# Engineering a nanobody against a CarD family regulator

The target was a CarD family transcriptional regulator from Bacillota, or possibly one domain of it.

Target sequence: MFKVGELIIYSAHGICQIDDICEKTYNGITKKYYVLHPLDNLKLSISTPVNNKAVNMLELLDRNEAKILLNSFHSPGIEWIENNKERTKVYSDIINSGNRKELSKVVNTLLRKKVELELDNKKLLDQDLKLLISVQNILYRELAYSLNTSFESIMEEISNSVHAEVSATV

Starting nanobody, numbered sequentially rather than by an antibody scheme: QLQLVESGGGLVQAGGSMRLSCAASGTNEKLSWGWHRQAPGKQRELVAKIYEVATVYDDSVKGRFTISRDNTKNTVYLQMNSLKVEDTAVYYCAAEEEFNFPYEYWGQGTQVTVSS

Folding the sequences together gives this model.
């Protein structure tokens, strides 16, 4: 159970801070709720039940875990799935799992494919690009926080790692 | 393609109440729903969002507005109470397939005008 003031990862909102743990009554049913806000949008208030199994609330990576994850972008991505529907399903399941190692593999694979396509004057499908941007916004902000650096620095380092690795294989 | 149809806007005096509705057609997928608004000369901003059991509100409307949904009708509602002149805007319904980020759908918007 998370505590007031604790930072966590909350689904598509990224890093959030727990502001309160309180009881709320809806339709005669009283439950405990977390009240939290995203760090990148302080005017939003999120209320979620404490035992909500449909939404992943995750502890932030520690500094060592974040370093390992950042270094993993030097490794190859996973096998490309040619069927667009199958690829979207697989990646969406990984996003929903909250497994940061698997998320980083998705980002790595999409970034490598994006670079390869650019060499042929082609682009990622819009669907793949939206998945990439969404995962980047969540994962890179967490990495930046855990490593005490900026989102832009994380983006640049990962981009350089992926470009270097793709260039070495061409 | 998913279509969103808003209803319920109009003119209301400050302190009054109004309920907006938005119905989706063309899918039976689970949806996350949001209401956004755009006041004259301002950017479109999130007002409220509802996931399966979690809700998000902008602080300026928290306690006054309530988002709810009826999954059997693929409809989301925004109950707006204690309306202020500052709530005057075009209100847009939005929906997306949960955890399938390539799609985001918008309604045409409905005008809400709060007079003093």
């Amino acid at each position: 159970m998370f505590k007031v003031g604790e930072l966590i990862i909350y689904s598509a909102h990224g890093i959030c801070q727990i502001d309160d743990i309180c009881e709320k009554t809806y339709n005669g049913i009283t439950k405990k709720y977390y009240v939290l806000h995203p760090l990148d949008n302080l005017k939003l208030s999120i209320s979620t039940p404490v035992n909500n199994k449909a939404v992943n609330m995750l502890e932030l990576l520690d500094r060592n875990e974040a370093k390992i994850l950042l270094n993993s972008f030097h490794s190859p991505g996973i096998e490309w799935i040619e069927n667009n529907k199958e690829r979207t399903k697989v990646y969406s399941d990984i996003i929903n799992s909250g497994n940061r190692k698997e998320l980083s593999k998705v980002v790595n694979t999409l970034l490598r494919k994006k670079v390869e396509l650019e060499l042929d004057n082609k682009k990622l499908l819009d669907q793949d690009l939206k998945l990439l941007i969404s995962v980047q916004n969540i994962l890179y902000r967490e990495l930046a926080y855990s490593l005490n650096t900026s989102f832009e620095s994380i983006m640049e380092e990962i981009s350089n790692s992926v470009h270097a690795e793709v260039s070495a294989t061409v | 393609q998913l279509q969103l149809v808003e209803s319920g806007g109009g003119l209301v005096q400050a302190g009054g109440s109004m309920r907006l509705s938005c119905a989706a057609s063309g899918t039976n997928e689970k949806l996350s729903w949001g209401w956004h608004r755009q006041a004259p000369g301002k950017q479109r901003e999130l007002v409220a969002k509802i996931y399966e059991v979690a809700t998000v509100y902008d602080d300026s409307v928290k306690g006054r507005f309530t988002i709810s949904r009826d999954n059997t009708k693929n409809t989301v509602y925004l109950q707006m109470n204690s309306l202020k002149v500052e709530d005057t805007a075009v209100y847009y319904c939005a929906a997306e397939e949960e955890f399938n980020f390539p799609y985001e759908y918008w309604g045409q918007g409905t005008q809400v005008t709060v007079s003093s």

Every structure, gain, loss and neutral result described here was computed, not measured.

## The CDR2 backbone and CDR3

The first mutant changed nanobody tyrosine 57 to glycine, and computed binding went down sharply. Tyr57, in CDR2, had formed a main-chain hydrogen bond with the backbone of target Ser45, whereas the mutant could not be placed reliably on the target. Glycine can make the same bond, so its flexibility or the missing ring may have unsettled this segment.

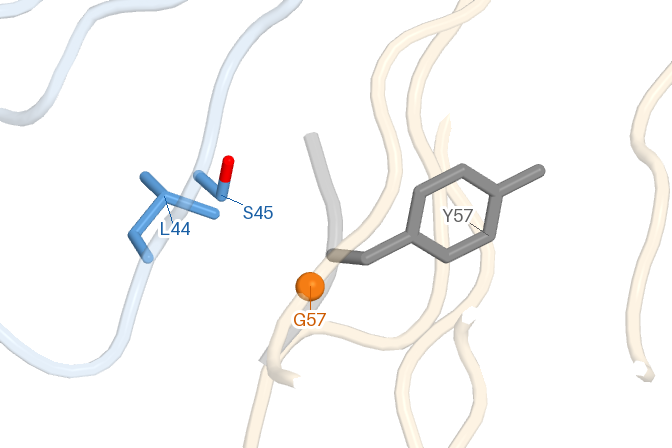
Tyrosine 57 to glycine, with the old side chain in gray, the new residue in orange and target Leu44 and Ser45 in blue. Each close-up shows one of several predicted models, with close polar atoms joined by dashes; the text follows the consensus of the predictions, so the two can differ.

In CDR3, mutating phenylalanine 99 to methionine left computed binding about the same. Phe99 had rested against target Asn96, while Met99 only grazed target Lys89, Asp93 and Asn96. The ring's packing apparently contributed little, and the mutation was not kept.

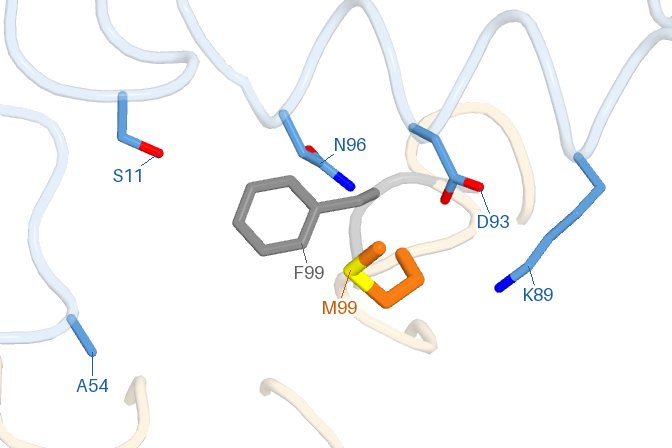
Phenylalanine 99 to methionine, with target Ser11, Lys89, Asp93 and Asn96.

When alanine 54 was changed to glycine in CDR2, the modelled interface deteriorated greatly. Nanobody Ala54 had packed against target Thr48, and without its methyl group no dependable binding mode emerged. That small group may both fill space and restrain the backbone.

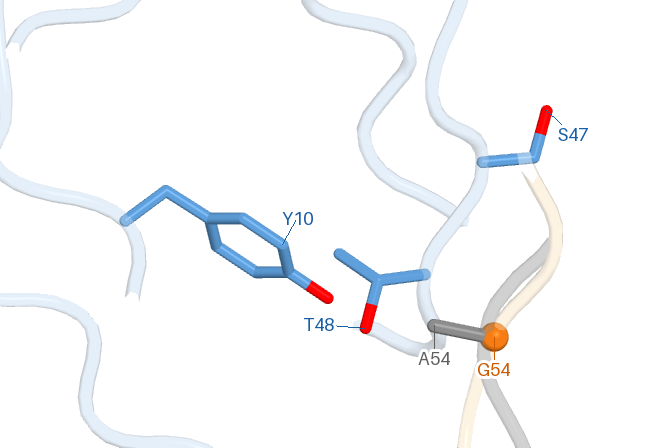
Alanine 54 to glycine, overlaid on the earlier design's pose, with target Tyr10, Ser47 and Thr48.

Changing tyrosine 57 to threonine made computed binding go down. The backbone bond to target Ser45 again gave way to an uncertain pose, although the penalty was smaller than with glycine. A branched side chain may preserve the local shape better, but the contacts did not explain the preference for tyrosine.

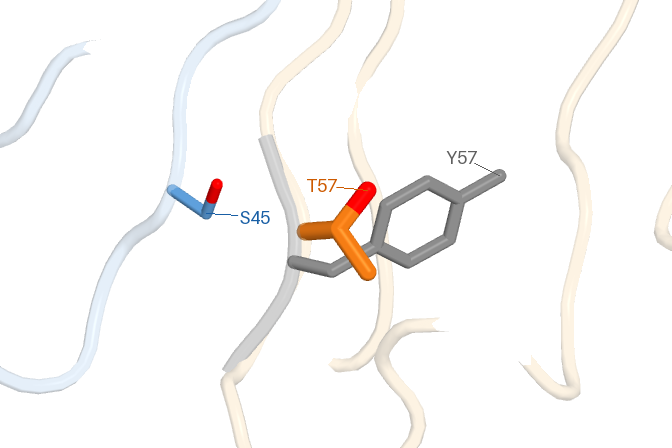
Tyrosine 57 to threonine, beside target Ser45.

With phenylalanine 99 mutated to tyrosine, the modelled interface was no better or worse. Tyr99 preserved the packing against target Asn96 and added a backbone-mediated hydrogen bond to it. Such a bond may merely replace one made with water, and the starting sequence remained the best design so far.

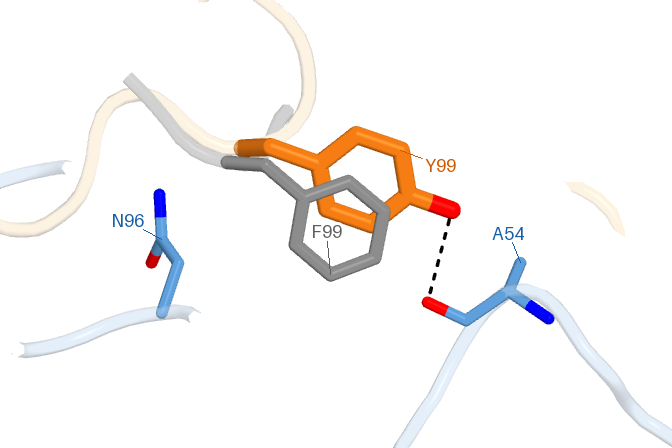
Phenylalanine 99 to tyrosine, with the earlier nanobody overlaid on the new pose near target Ala54 and Asn96.

A double mutant combined valine 56 to serine with phenylalanine 99 to tryptophan, and computed binding went down steeply. Val56 in CDR2 had lain against target Leu44 and Ile46, and Phe99 against target Asn96, but the mutant had no well-defined position on the target. This result alone could not divide the loss between the mutations.

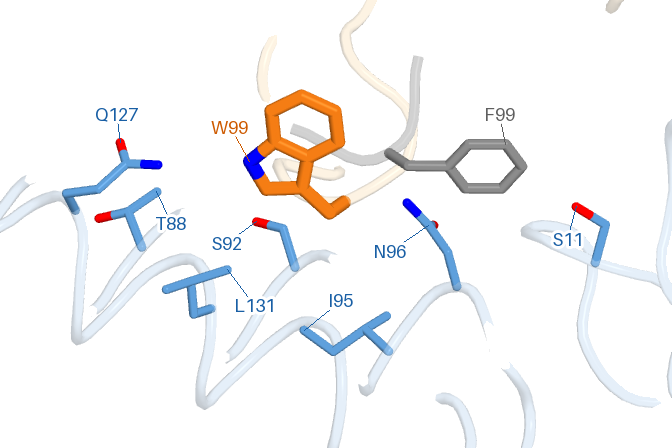
Phenylalanine 99 to tryptophan in the double mutant, with target residues including Ser92, Ile95, Asn96 and Leu131.

## CDR2 along the target's strands

Mutating valine 53 to aspartate in CDR2 made computed binding go up sharply. Val53 had packed against target Pro49, and Asp53 kept that contact while forming a salt bridge with target Lys31. Nearby, nanobody Tyr51 lost its hydrogen bond to target His13 and settled against target Val55. Nanobody Glu52 met target Ala54, and nanobody Asp58 stopped packing against target Lys43. The new charge pair was the likeliest source of the gain, and this mutant became the best design so far.

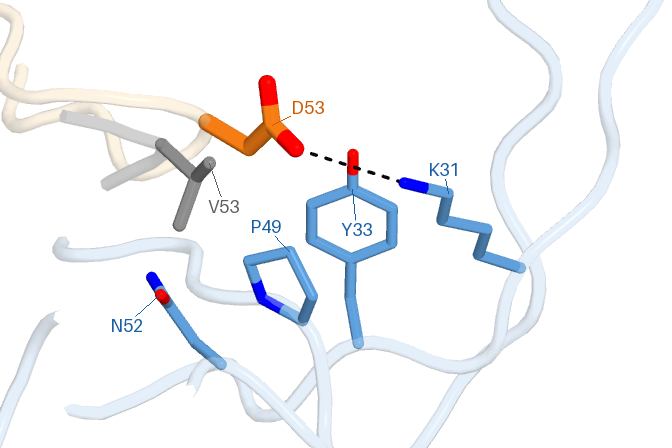
Valine 53 to aspartate, with target Lys31, Tyr33, Pro49 and Asn52.

On that background, valine 56 was changed to serine alone, and the modelled interface deteriorated severely. Val56 had covered target Leu44 and Ile46, whereas the serine mutant found no convincing pose. A small polar side chain probably suits these hydrophobic neighbours poorly, which could also account for the earlier double mutant.

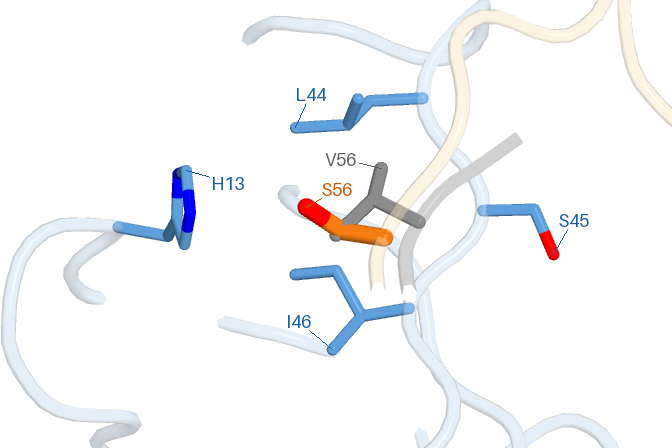
Valine 56 to serine, with target His13, Leu44, Ser45 and Ile46.

The mutation of aspartate 58 to tyrosine had little effect on computed binding and was not retained. The salt bridge from this CDR2 position to target Lys43 was replaced by packing against the same lysine. An aromatic ring can lie along a lysine's hydrocarbon chain, so the exchange may have been roughly even.

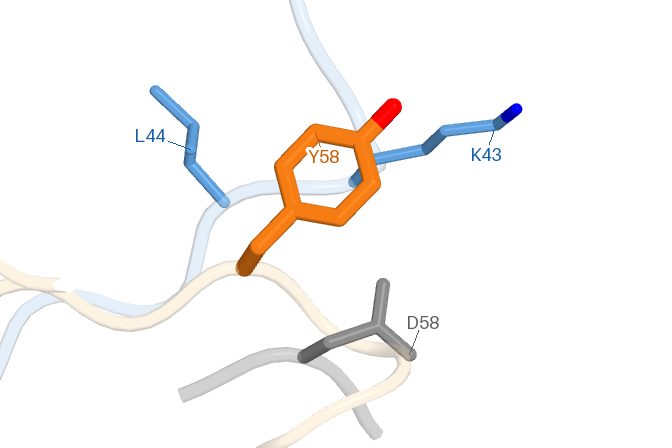
Aspartate 58 to tyrosine, beside target Lys43 and Leu44.

After aspartate 58 was changed to glutamate, computed binding again held steady. Despite keeping its charge, Glu58 lost the salt bridge and only brushed target Lys43 and Leu44. Nanobody Phe101 and Pro102 also lost their respective contacts with target Ser134 and Gln127. The salt bridge therefore seemed dispensable, though Asp58 stayed in the design.

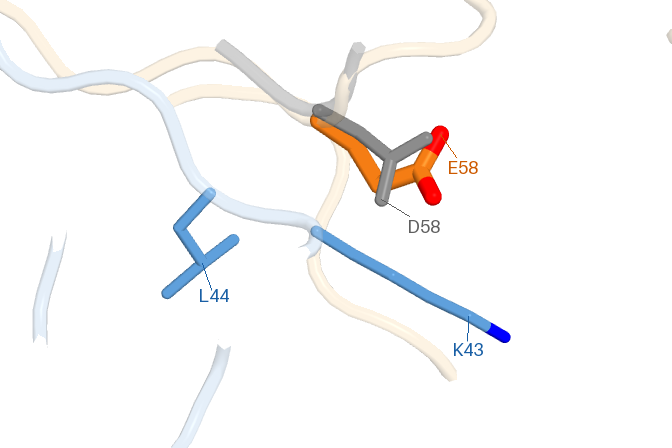
Aspartate 58 to glutamate, beside target Lys43 and Leu44.

## The target's sheet and helices

The next mutant paired threonine 55 to tryptophan in CDR2 with asparagine 100 to isoleucine in CDR3, and the modelled interface improved. Trp55 kept threonine's backbone pairing with target Ser47, gained further hydrogen bonding to it, and spread across target Lys24, Tyr26, Tyr33 and Ser47. Ile100 lightly touched target Ser134, where Asn100 had lacked a stable partner. Nanobody Ile50 and Asp53 also reached target Tyr26, and Asp53 gained a backbone-mediated hydrogen bond to target Tyr33.

A broad indole ring suits a tyrosine-rich surface, but neither mutation was tested alone, so the gain belonged to the pair. Both were carried forward.

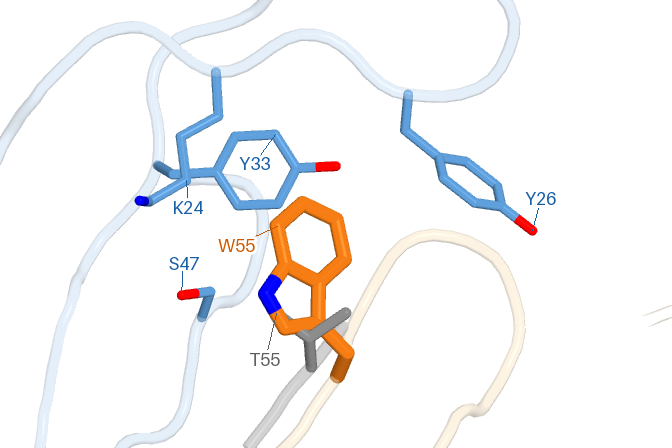
Threonine 55 to tryptophan, with target Lys24, Tyr26, Tyr33 and Ser47.

Changing phenylalanine 99 to tryptophan by itself left computed binding essentially unchanged. In this background Phe99 only skimmed target Val55 and Asn96, while Trp99 sat against that valine. As with methionine and tyrosine, the position seemed indifferent to which large side chain it carried, and Phe99 was retained.

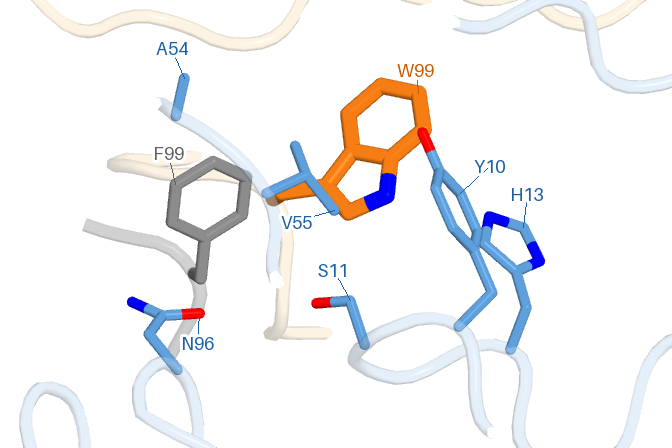
Phenylalanine 99 to tryptophan, with target residues including Ser11, Val55 and Asn96.

When proline 102 was mutated to isoleucine in CDR3, computed binding went up. Pro102 had no persistent target contact in the best design so far, but Ile102 packed against Leu131 on a target helix. Hydrogen bonds also appeared from nanobody Lys49 to target His13 and from nanobody Glu98 to target Ser11. The hydrophobic contact, the release of proline's backbone constraint, or both may have helped. Ile102 was kept.

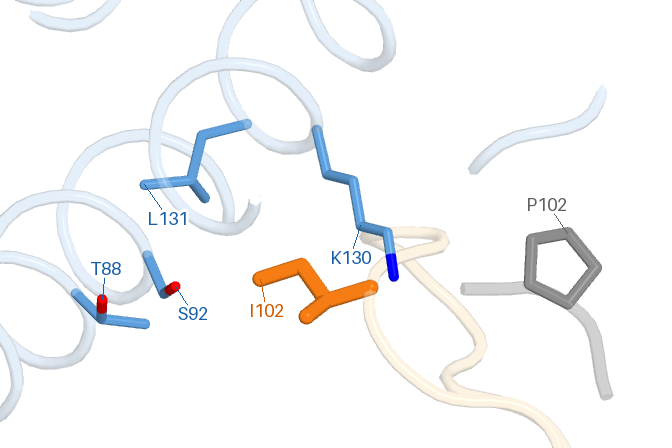
Proline 102 to isoleucine, with the earlier nanobody overlaid on the new pose near target Thr88, Ser92, Lys130 and Leu131.

## The CDR2 side chains

With valine 56 changed to tyrosine, computed binding went down by a wide margin. Tyr56 still met target Leu44 and Ile46, and added packing against target Tyr10 and His13 and a hydrogen bond to Tyr10. Nanobody Glu52 reached target Ala54, but nanobody Asp53 left target Tyr26, and nanobody Glu98 lost its backbone-mediated bond to target Ser11. Taken with the serine result, this suggested a site suited to a compact hydrophobic group, where extra contacts could not offset crowding.

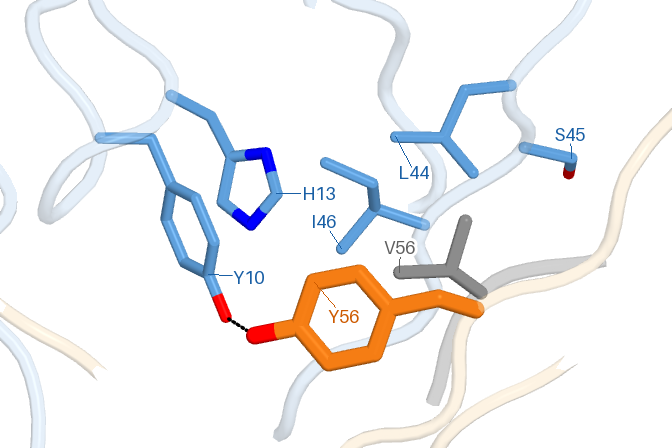
Valine 56 to tyrosine, with target Tyr10, His13, Leu44 and Ile46.

Mutating aspartate 53 to tyrosine caused the modelled interface to deteriorate. Tyr53 stayed against target Pro49 but gave up the salt bridge to Lys31, the packing against Tyr26 and the hydrogen bond to Tyr33. Nanobody Tyr51 replaced nanobody Lys49 as the hydrogen-bond partner of target His13 and left target Ala54 and Val55, while nanobody Ile102 reached target Gln127. Like valine, tyrosine lacked the negative charge that this site appeared to favor.

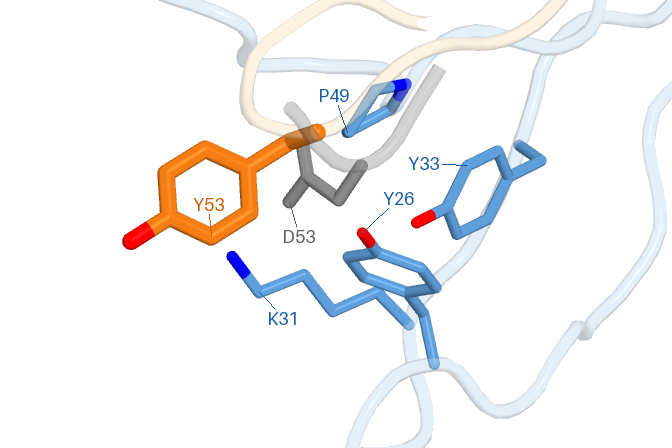
Aspartate 53 to tyrosine, with target Tyr26, Lys31, Tyr33 and Pro49.

Combining aspartate 53 to glutamate with aspartate 58 to proline left computed binding about level. Glu53 preserved the interactions with target Lys31, Tyr33 and Pro49, though not Tyr26. Pro58 rested on target Leu44, which Asp58 had only grazed, while nanobody Leu46 lost contact with it. Elsewhere, the backbone-mediated bond between nanobody Glu98 and target Ser11 disappeared, and nanobody Glu52 and Ile102 reached target Ala54 and Gln127, respectively. Either acid seemed acceptable at position 53, although the mutations could have offset each other. Neither was adopted.

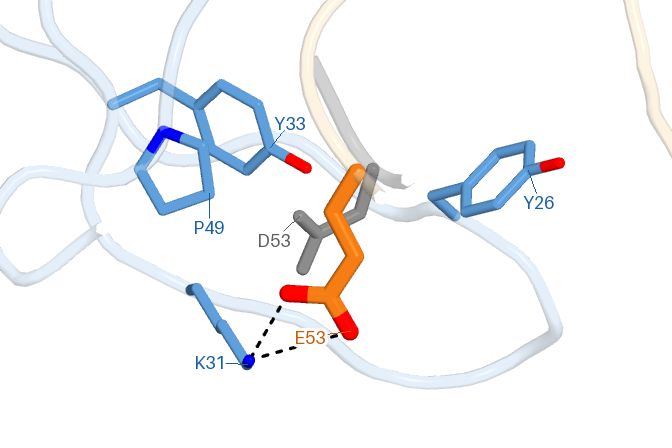
Aspartate 53 to glutamate in the double mutant, with target Tyr26, Lys31, Tyr33 and Pro49.

Changing nanobody alanine 54 to valine made computed binding go down. Val54 kept the contact with target Thr48 and also reached target Tyr10, but its neighbours rearranged. Nanobody Ile50 left target Tyr26, while nanobody Tyr51 left target Ala54 and took over from Lys49 in bonding to target His13. Nanobody Glu52 gained contacts with target Asn52 and Ala54. Since glycine had also fared poorly, a methyl group may have been just the size to fit without displacing the loop.

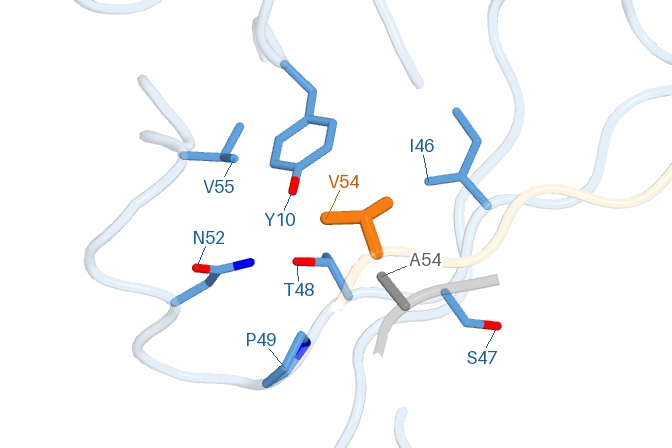
Alanine 54 to valine, with target residues including Tyr10, Thr48 and Asn52.

## The whole interface

The best design overall carried valine 53 to aspartate, threonine 55 to tryptophan, asparagine 100 to isoleucine and proline 102 to isoleucine. Its computed binding was far above that of the starting nanobody, and its interface was predicted with confidence.

Final sequence: QLQLVESGGGLVQAGGSMRLSCAASGTNEKLSWGWHRQAPGKQRELVAKIYEDAWVYDDSVKGRFTISRDNTKNTVYLQMNSLKVEDTAVYYCAAEEEFIFIYEYWGQGTQVTVSS

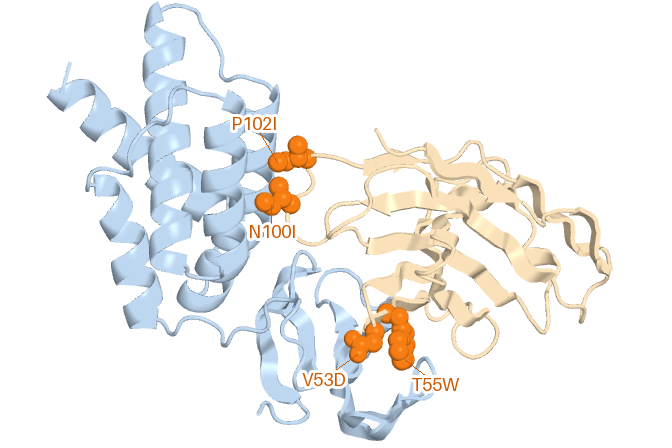
The final complex, with the target in pale blue, the nanobody in pale orange and side chains that differ from the start as orange spheres.

The predictions favored a binder whose CDR2 and adjoining framework ran along the target's backbone, pairing nanobody positions 55, 57 and 59 with target Ser47, Ser45 and Lys43. Along this stretch they preferred an acidic residue at 53 facing target Lys31, alanine at 54 against target Thr48, a compact hydrophobic valine at 56 over target Leu44 and Ile46, and tyrosine at 57.

They also favored isoleucine at 102 against target Leu131. Tryptophan at 55 and isoleucine at 100 were favored as a pair, the former covering target Tyr26 and Tyr33 and the latter lying against target Ser92, Ile95 and Leu131 in the final model. Nanobody positions 58 and 99 accepted the substitutions tried without benefit. The choices to avoid, by these predictions, were glycine or valine at 54, serine or tyrosine at 56, glycine or threonine at 57, and an uncharged valine or tyrosine at 53.